# Designing a small binder for YbiX

Our target is YbiX, a PKHD-type hydroxylase from Escherichia coli O7:K1. The site we are looking at is a group of strands, including one near the start of the chain, with neighboring loops and helices. It mixes hydrophobic side chains with polar and charged ones.

Here is the target sequence: MMYHIPGVLSPQDVARFREQLEQAEWVDGRVTTGAQGAQVKNNQQVDTRSTLYAALQNEVLNAVNQHALFFAAALPRTLSTPLFNRYQNNETYGFHVDGAVRSHPQNGWMRTDLSATLFLSDPQSYDGGELVVNDTFGQHRVKLPAGDLVLYPSSSLHCVTPVTRGVRVASFMWIQSMIRDDKKRAMLFELDTNIQSLKSRHGESEEILSLLNLYHNLLREWSEI

And here is our starting minibinder, 64 residues long: MRLSPEAKRELRRLLREFDRARTYRERKRIVEEMYLVLKRAGYYADFLVQNPAYGAQVVRRILQ

Here is the predicted structure of the unmutated complex.
């Protein structure tokens, strides 16, 4: 299941990020990619050893950790440290799948249950650069506003189409969810969003309280923290 | 998000129509229209229409 998480960064924060990222040291993006991915990856990445990177990645983590819709959709246990990439001049990332586990500085190993892309370029400022995610029924093209984030299963084949004009700047990270099972996590999200919709349209009721109780009991039953 | 004043006005109209809708089919159609407005503005999110309640919530957030 794929989710659009709007407004992770404000327009003012995006502008500040973009200004700071122009001063960044950009290196070959293949430094964080396994052998299969490296054969199809052609982009640049902010050097993770820089003090600029340390500051910006922490700001991204703070922003996603404060976002209610991100929490409802991802049910995050552990977030990887966000990376920053850019594509320009026909740069691209061919179809690949992310590694199933990765190291984490505080937690040892983490599963990669979900992938997240935070868009940092205005979609009208570049051509191409669509995130394309495969599923059984076809391909989903994603090109979101700057400051918005997309969540998708890390198990999905995905690519970034060539950027033929302008510059696509984005941040990406992996999430280990409290809910390993994609289907159970999606059921909890659907239950939560419908409870909120009912409350918005009809106000509180005994039935809504009972549904909210069910939501929390399922979350207690299924979460692994 | 950069949306024309006209696109913003259309999305607000569609949200009011969504709030008044009585059936799942009506709500799904309205969210599909919202999605077309966003797509004409150059924003691609082909998966939003799967859950009308979620789709409307996203559009409300965009307009804030």
């Amino acid at each position: 299941m794929m989710y659009h998480i709007p407004g992770v960064l404000s327009p003012q924060d995006v502008a500040r990020f973009r200004e700071q990222l122009e001063q960044a040291e950009w290196v070959d993006g293949r430094v964080t990619t396994g052998a299969q991915g490296a054969q199809v990856k052609n982009n640049q990445q902010v050097d993770t050893r820089s003090t600029l990177y340390a500051a910006l990645q922490n700001e991204v983590l703070n922003a996603v950790n404060q976002h209610a819709l991100f929490f409802a959709a991802a049910l995050p246990r552990t977030l990887s440290t966000p990376l920053f990439n850019r594509y320009q001049n026909n740069e691209t990332y061919g179809f690949h799948v992310d590694g199933a586990v990765r190291s984490h500085p505080q937690n040892g190993w983490m599963r990669t249950d979900l992938s997240a892309t935070l868009f940092l370029s205005d979609p009208q400022s570049y051509d191409g650069g669509e995130l394309v995610v495969n599923d059984t029924f076809g391909q989903h093209r994603v090109k979101l506003p700057a400051g918005d984030l997309v969540l998708y299963p890390s198990s999905s084949l995905h690519c970034v189409t060539p950027v033929t004009r302008g510059v696509r700047v984005a941040s990406f990270m992996w999430i280990q969810s409290m809910i390993r099972d994609d289907k159970k996590r999606a059921m909890l999200f659907e239950l939560d969003t419908n409870i909120q919709s009912l409350k918005s349209r009809h106000g509180e009721s005994e039935e809504i309280l009972s549904l909210l109780n069910l939501y929390h009991n399922l979350l207690r039953e299924w979460s692994e923290i | 998000m950069r949306l024309s004043p006209e696109a913003k006005r259309e999305l607000r109209r569609l949200l009011r129509e969504f709030d008044r809708a009585r059936t799942y089919r009506e709500r799904k159609r309205i969210v599909e229209e919202m999605y077309l407005v966003l797509k004409r503005a150059g924003y691609y999110a082909d998966f939003l229409v799967q859950n009308p309640a979620y789709g409307a919530q996203v559009v409300r957030r965009i307009l804030q």

Every structure and binding effect you will meet is computed, and none is measured. We begin without a reliable model of how the binder sits on YbiX. Each mutant is built on the best design so far, which we call the incumbent.

## 1. F47L+I62L

With F47L+I62L, the predicted interaction is essentially undisturbed. The binder trades an aromatic ring for leucine in helix 3 and reshapes a hydrophobic side chain in helix 4. Neither version docks convincingly, so we have no contacts to compare.

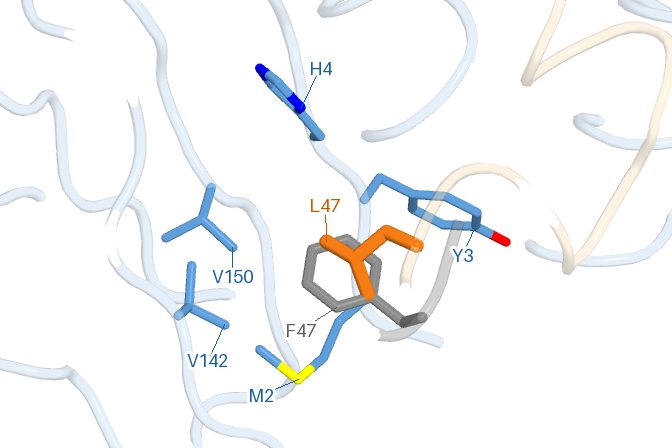
Binder replacement F47L near target M2, Y3, H4, V142 and V150, with the old side chain gray, the new one orange and target residues blue. In every panel, a dashed line is a polar contact in that particular model; the text follows the consensus of the predictions, so the two can differ.

## 2. F18D+N51R

The F18D+N51R mutant is likely to bind about as well as the incumbent. In a binder loop, R51 now lies against target M1, hydrogen-bonds to target Y3 and forms a salt bridge with target E190. D18, in binder helix 1, only grazes target R201. The charges look complementary, yet bring no clear gain.

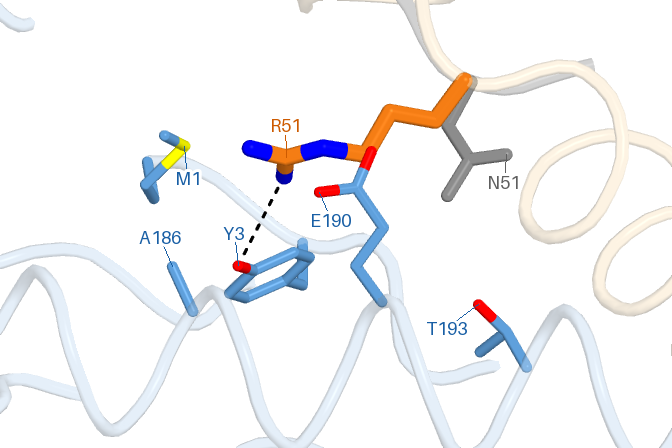
Binder replacement N51R with target M1, Y3, E190 and T193.

## 3. Y44W

The binder bearing Y44W is predicted to stick about as well as the incumbent. This position lies in the loop before binder helix 3. The tryptophan rests on target R141, V142 and K143 and hydrogen-bonds to the R141 backbone, but a larger ring apparently offers no advantage.

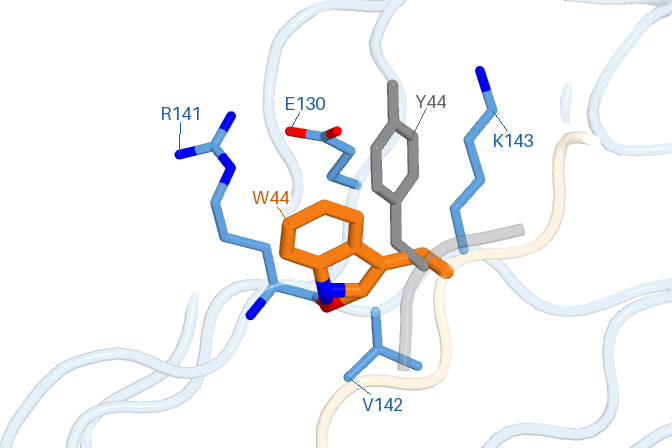
Binder replacement Y44W with target E130, R141, V142 and K143.

## 4. F47M

If the binder takes on F47M, its predicted engagement stays much the same. Methionine keeps this helix 3 position hydrophobic and makes it more flexible, but the binder's placement remains uncertain.

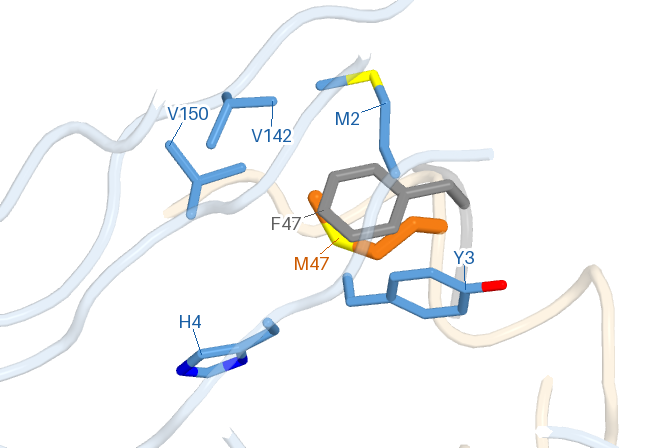
Binder replacement F47M near target M2, Y3, H4, V142 and V150.

## 5. F47Q+I62L

Against the target, F47Q+I62L is expected to perform on par with the incumbent. This is mutant 1 with a polar amide at binder position 47, and again no trustworthy arrangement emerges.

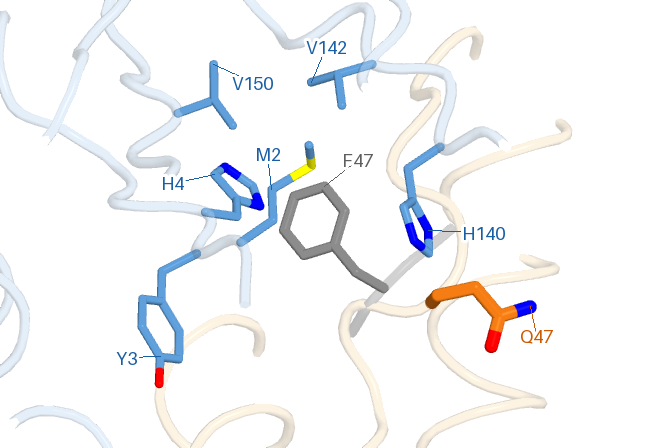
Binder replacement F47Q near target M2, Y3, H4 and H140.

## 6. Y44L+F47L

Y44L+F47L leaves the computed interaction about where it was. Binder L44 leans on target K143, while binder L47 meets target M2, Y3 and H4. Both leucines find a surface, but the pair does not displace the starting design.

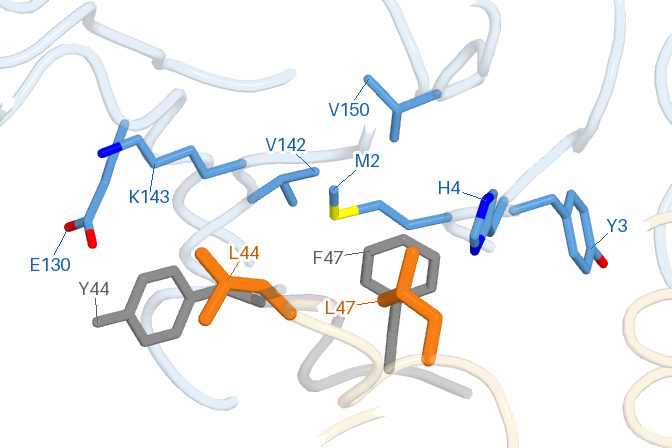
Binder replacements Y44L+F47L with target M2, Y3, H4 and K143.

## 7. F47Y+I62S

The F47Y+I62S mutant is predicted to bind about as avidly as the incumbent. The ring in binder helix 3 gains a hydroxyl, and helix 4 gets a small polar residue. The docking is too uncertain to tell us what either touches.

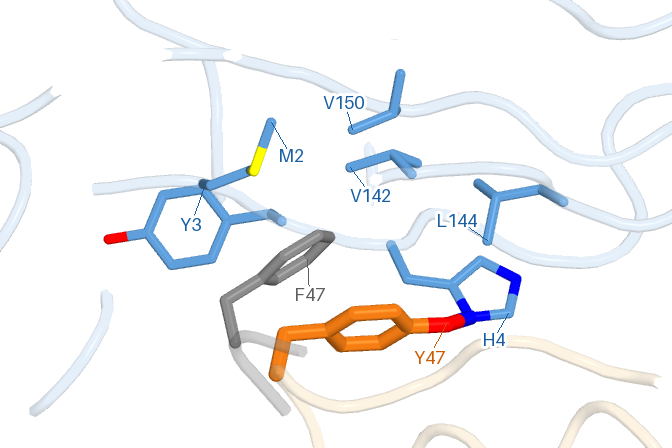
Binder replacement F47Y near target H4, V142, L144 and V150.

## 8. D46Y+A53N

The binder bearing D46Y+A53N holds on about as well as the incumbent in the model. Its helix 3 loses a negative charge and its helix 4 gains an amide, still without a settled position on YbiX.

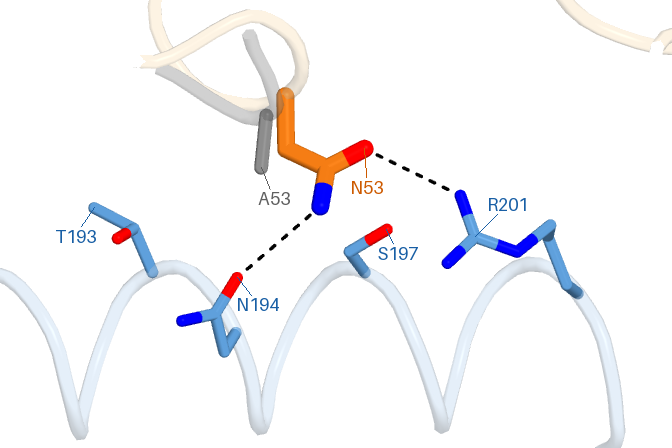
Binder replacement A53N near target T193, N194, S197 and R201.

## 9. F47D

If the binder takes on F47D, its engagement is expected to remain about the same. Swapping a ring for a charge is drastic, but with neither version reliably docked, there may be little to lose. The starting design is still our incumbent.

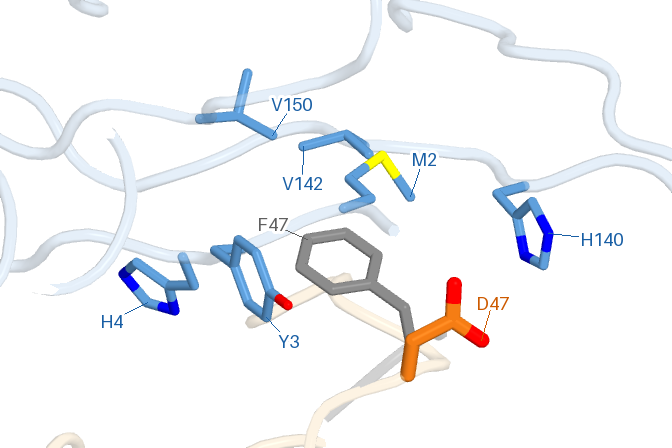
Binder replacement F47D near target H4, H140, V142 and V150.

## 10. Y44L

Against the target, Y44L is predicted to perform better than the incumbent, and it takes over. Where placement was uncertain, binder L44 now nestles among target E130, R141, V142 and K143, with a backbone-to-backbone hydrogen bond to K143. Why would leucine suit such charged neighbors? Their side chains have nonpolar stems, which together with the valine plausibly make a hydrophobic seat.

Now recall mutant 6, which differs only by F47L and shows no gain. That comparison suggests that binder F47 matters once L44 is present.

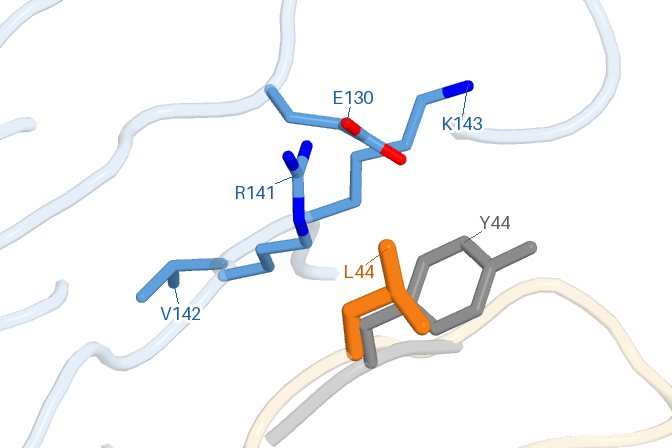
Binder replacement Y44L with target E130, R141, V142 and K143.

## 11. L44Y+A45S

Due to L44Y+A45S, the predicted interaction is undermined. The restored tyrosine only skims the target, and the backbone bond to target K143 disappears. Binder A41 also loses its hydrogen bond to target Q124, and binder D46 shifts from target H140 to R141. Loop position 45 makes little contact either way, so the tyrosine is the likelier cause, though this pair does not isolate it.

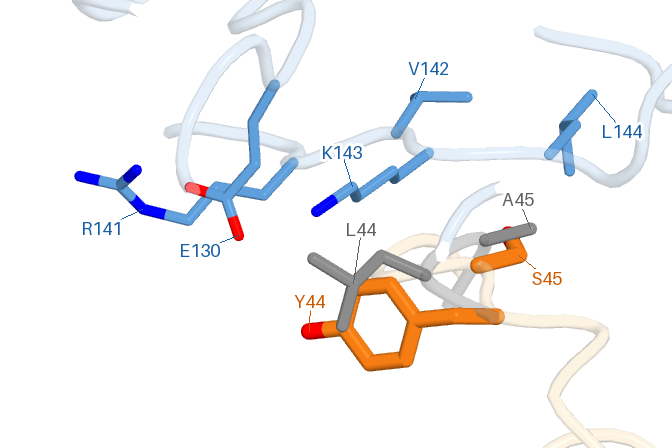
Binder replacements L44Y+A45S with target E130, R141, K143 and L144.

## 12. L44N

The L44N mutant is expected to bind less avidly than the incumbent. Asparagine keeps the backbone bond to target K143, still touches R141 and adds a hydrogen bond to E130, but it gives up leucine's packing against E130, V142 and K143. We can infer that the polar contact does not repay the lost nonpolar fit. L44 stays.

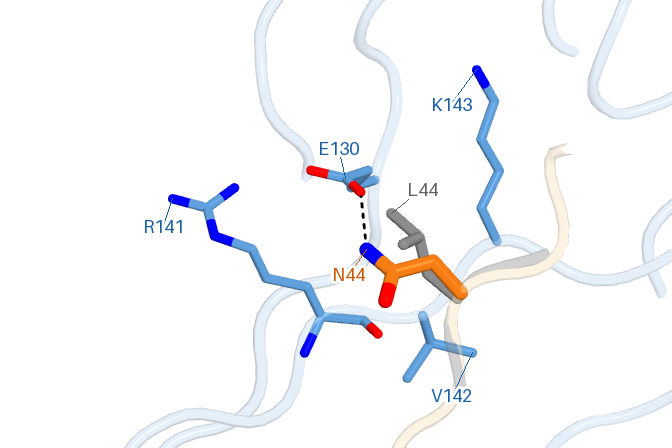
Binder replacement L44N with target E130, R141, V142 and K143.

## 13. L44I+Y54Q

The binder bearing L44I+Y54Q is predicted to stick slightly better, and becomes the incumbent. Isoleucine retains leucine's contacts except for target V142. In binder helix 4, Y54 lay against target Y3, L69 and F189 and hydrogen-bonded to the H4 backbone, whereas Q54 just brushes Y3 and F189.

Binder Y43 gains a hydrogen bond to target H4, while bonds to target H140 and T193 vanish. These contacts do not readily explain the small gain, and we cannot credit either replacement alone.

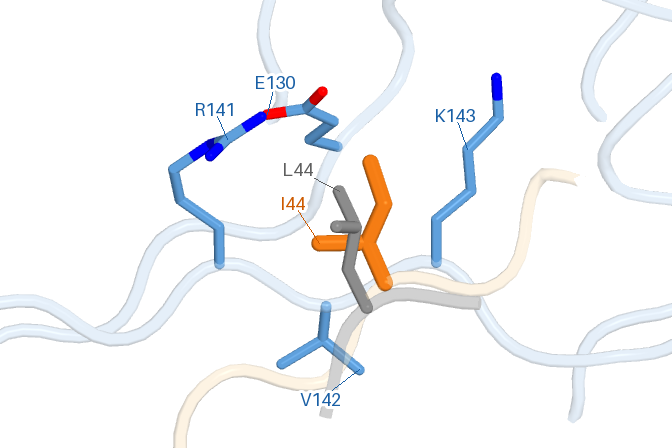
Binder replacement L44I with target E130, R141, V142 and K143.

## 14. I44L+R61Y

If the binder takes on I44L+R61Y, its predicted engagement is greatly enhanced, so we carry both forward. Leucine recovers the contact with target V142. In binder helix 4, R61 rested on target P6, and Y61 covers G7 as well, plausibly because a flat ring suits a proline-glycine surface.

Elsewhere, binder D46 regains its hydrogen bond to target H140, and the backbone of binder R2 bonds to target Q124. Because the replacements arrive together, they share the credit.

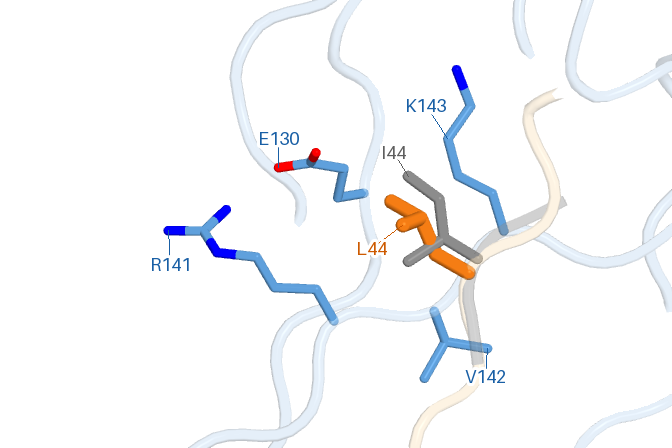
Binder replacement I44L with target E130, R141, V142 and K143.

## 15. M1G+A41T

Against the target, M1G+A41T probably performs worse than the incumbent in the prediction, and we leave it behind. Binder M1 lay across target P123 and P145, but glycine has no side chain and merely grazes target P11. In binder helix 2, T41 lacks the backbone hydrogen bond that A41 made to target Q124.

Binder R2 trades its own bond to Q124 for a salt bridge with target D122, while binder L44 and Y61 lose their packing against target V142 and G7, respectively. That suggests a shift across the interface, which either replacement could cause.

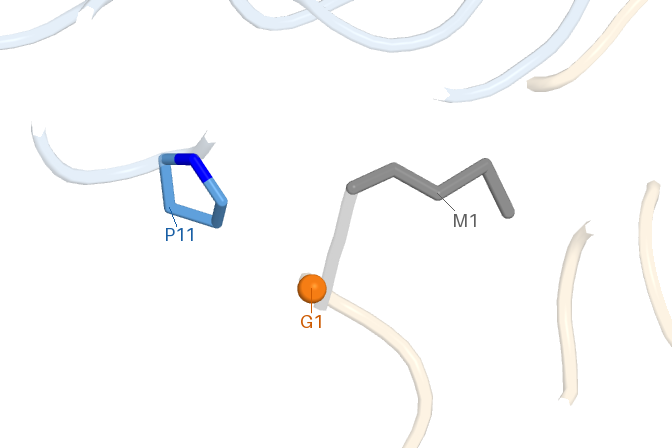
Binder replacement M1G near target P11, with the old binder laid onto the new pose.

## What YbiX asks of a binder

Our best design is mutant 14, which carries Y44L+Y54Q+R61Y relative to the start. It is predicted to bind far better than the starting design, with a confidently modelled interface.

Here is its sequence: MRLSPEAKRELRRLLREFDRARTYRERKRIVEEMYLVLKRAGYLADFLVQNPAQGAQVVRYILQ

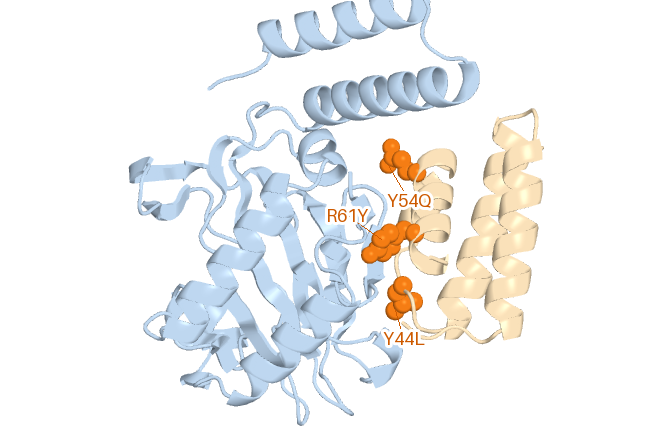
The final complex, with the target pale blue, the binder pale orange and the side chains changed by Y44L+Y54Q+R61Y as orange spheres.

So what do the predictions favor? At binder position 44, they favor a branched aliphatic side chain, leucine in our best design, seated among target E130, R141, V142 and K143 with its backbone bonded to K143. At 47, they favor phenylalanine, which spans target M2, Y3, H4, V142 and V150. Binder Q54 against target F189 and binder Y61 over target P6 and G7 are also favored, although neither is tested alone.

Around these, the model has binder Y43 and D46 hydrogen-bonding to target H4 and H140, respectively, and the backbones of binder R2 and A41 holding target Q124. Hydrophobic binder residues fill in, with V58 on target H4, and M1 and I62 on target P145.

The predictions argue against a bulky ring or asparagine at 44, against leucine at 47 alongside L44 and, less firmly, against M1G+A41T. They also suggest caution with an unchanged result: a position can look indifferent until the binder has a definite place to sit.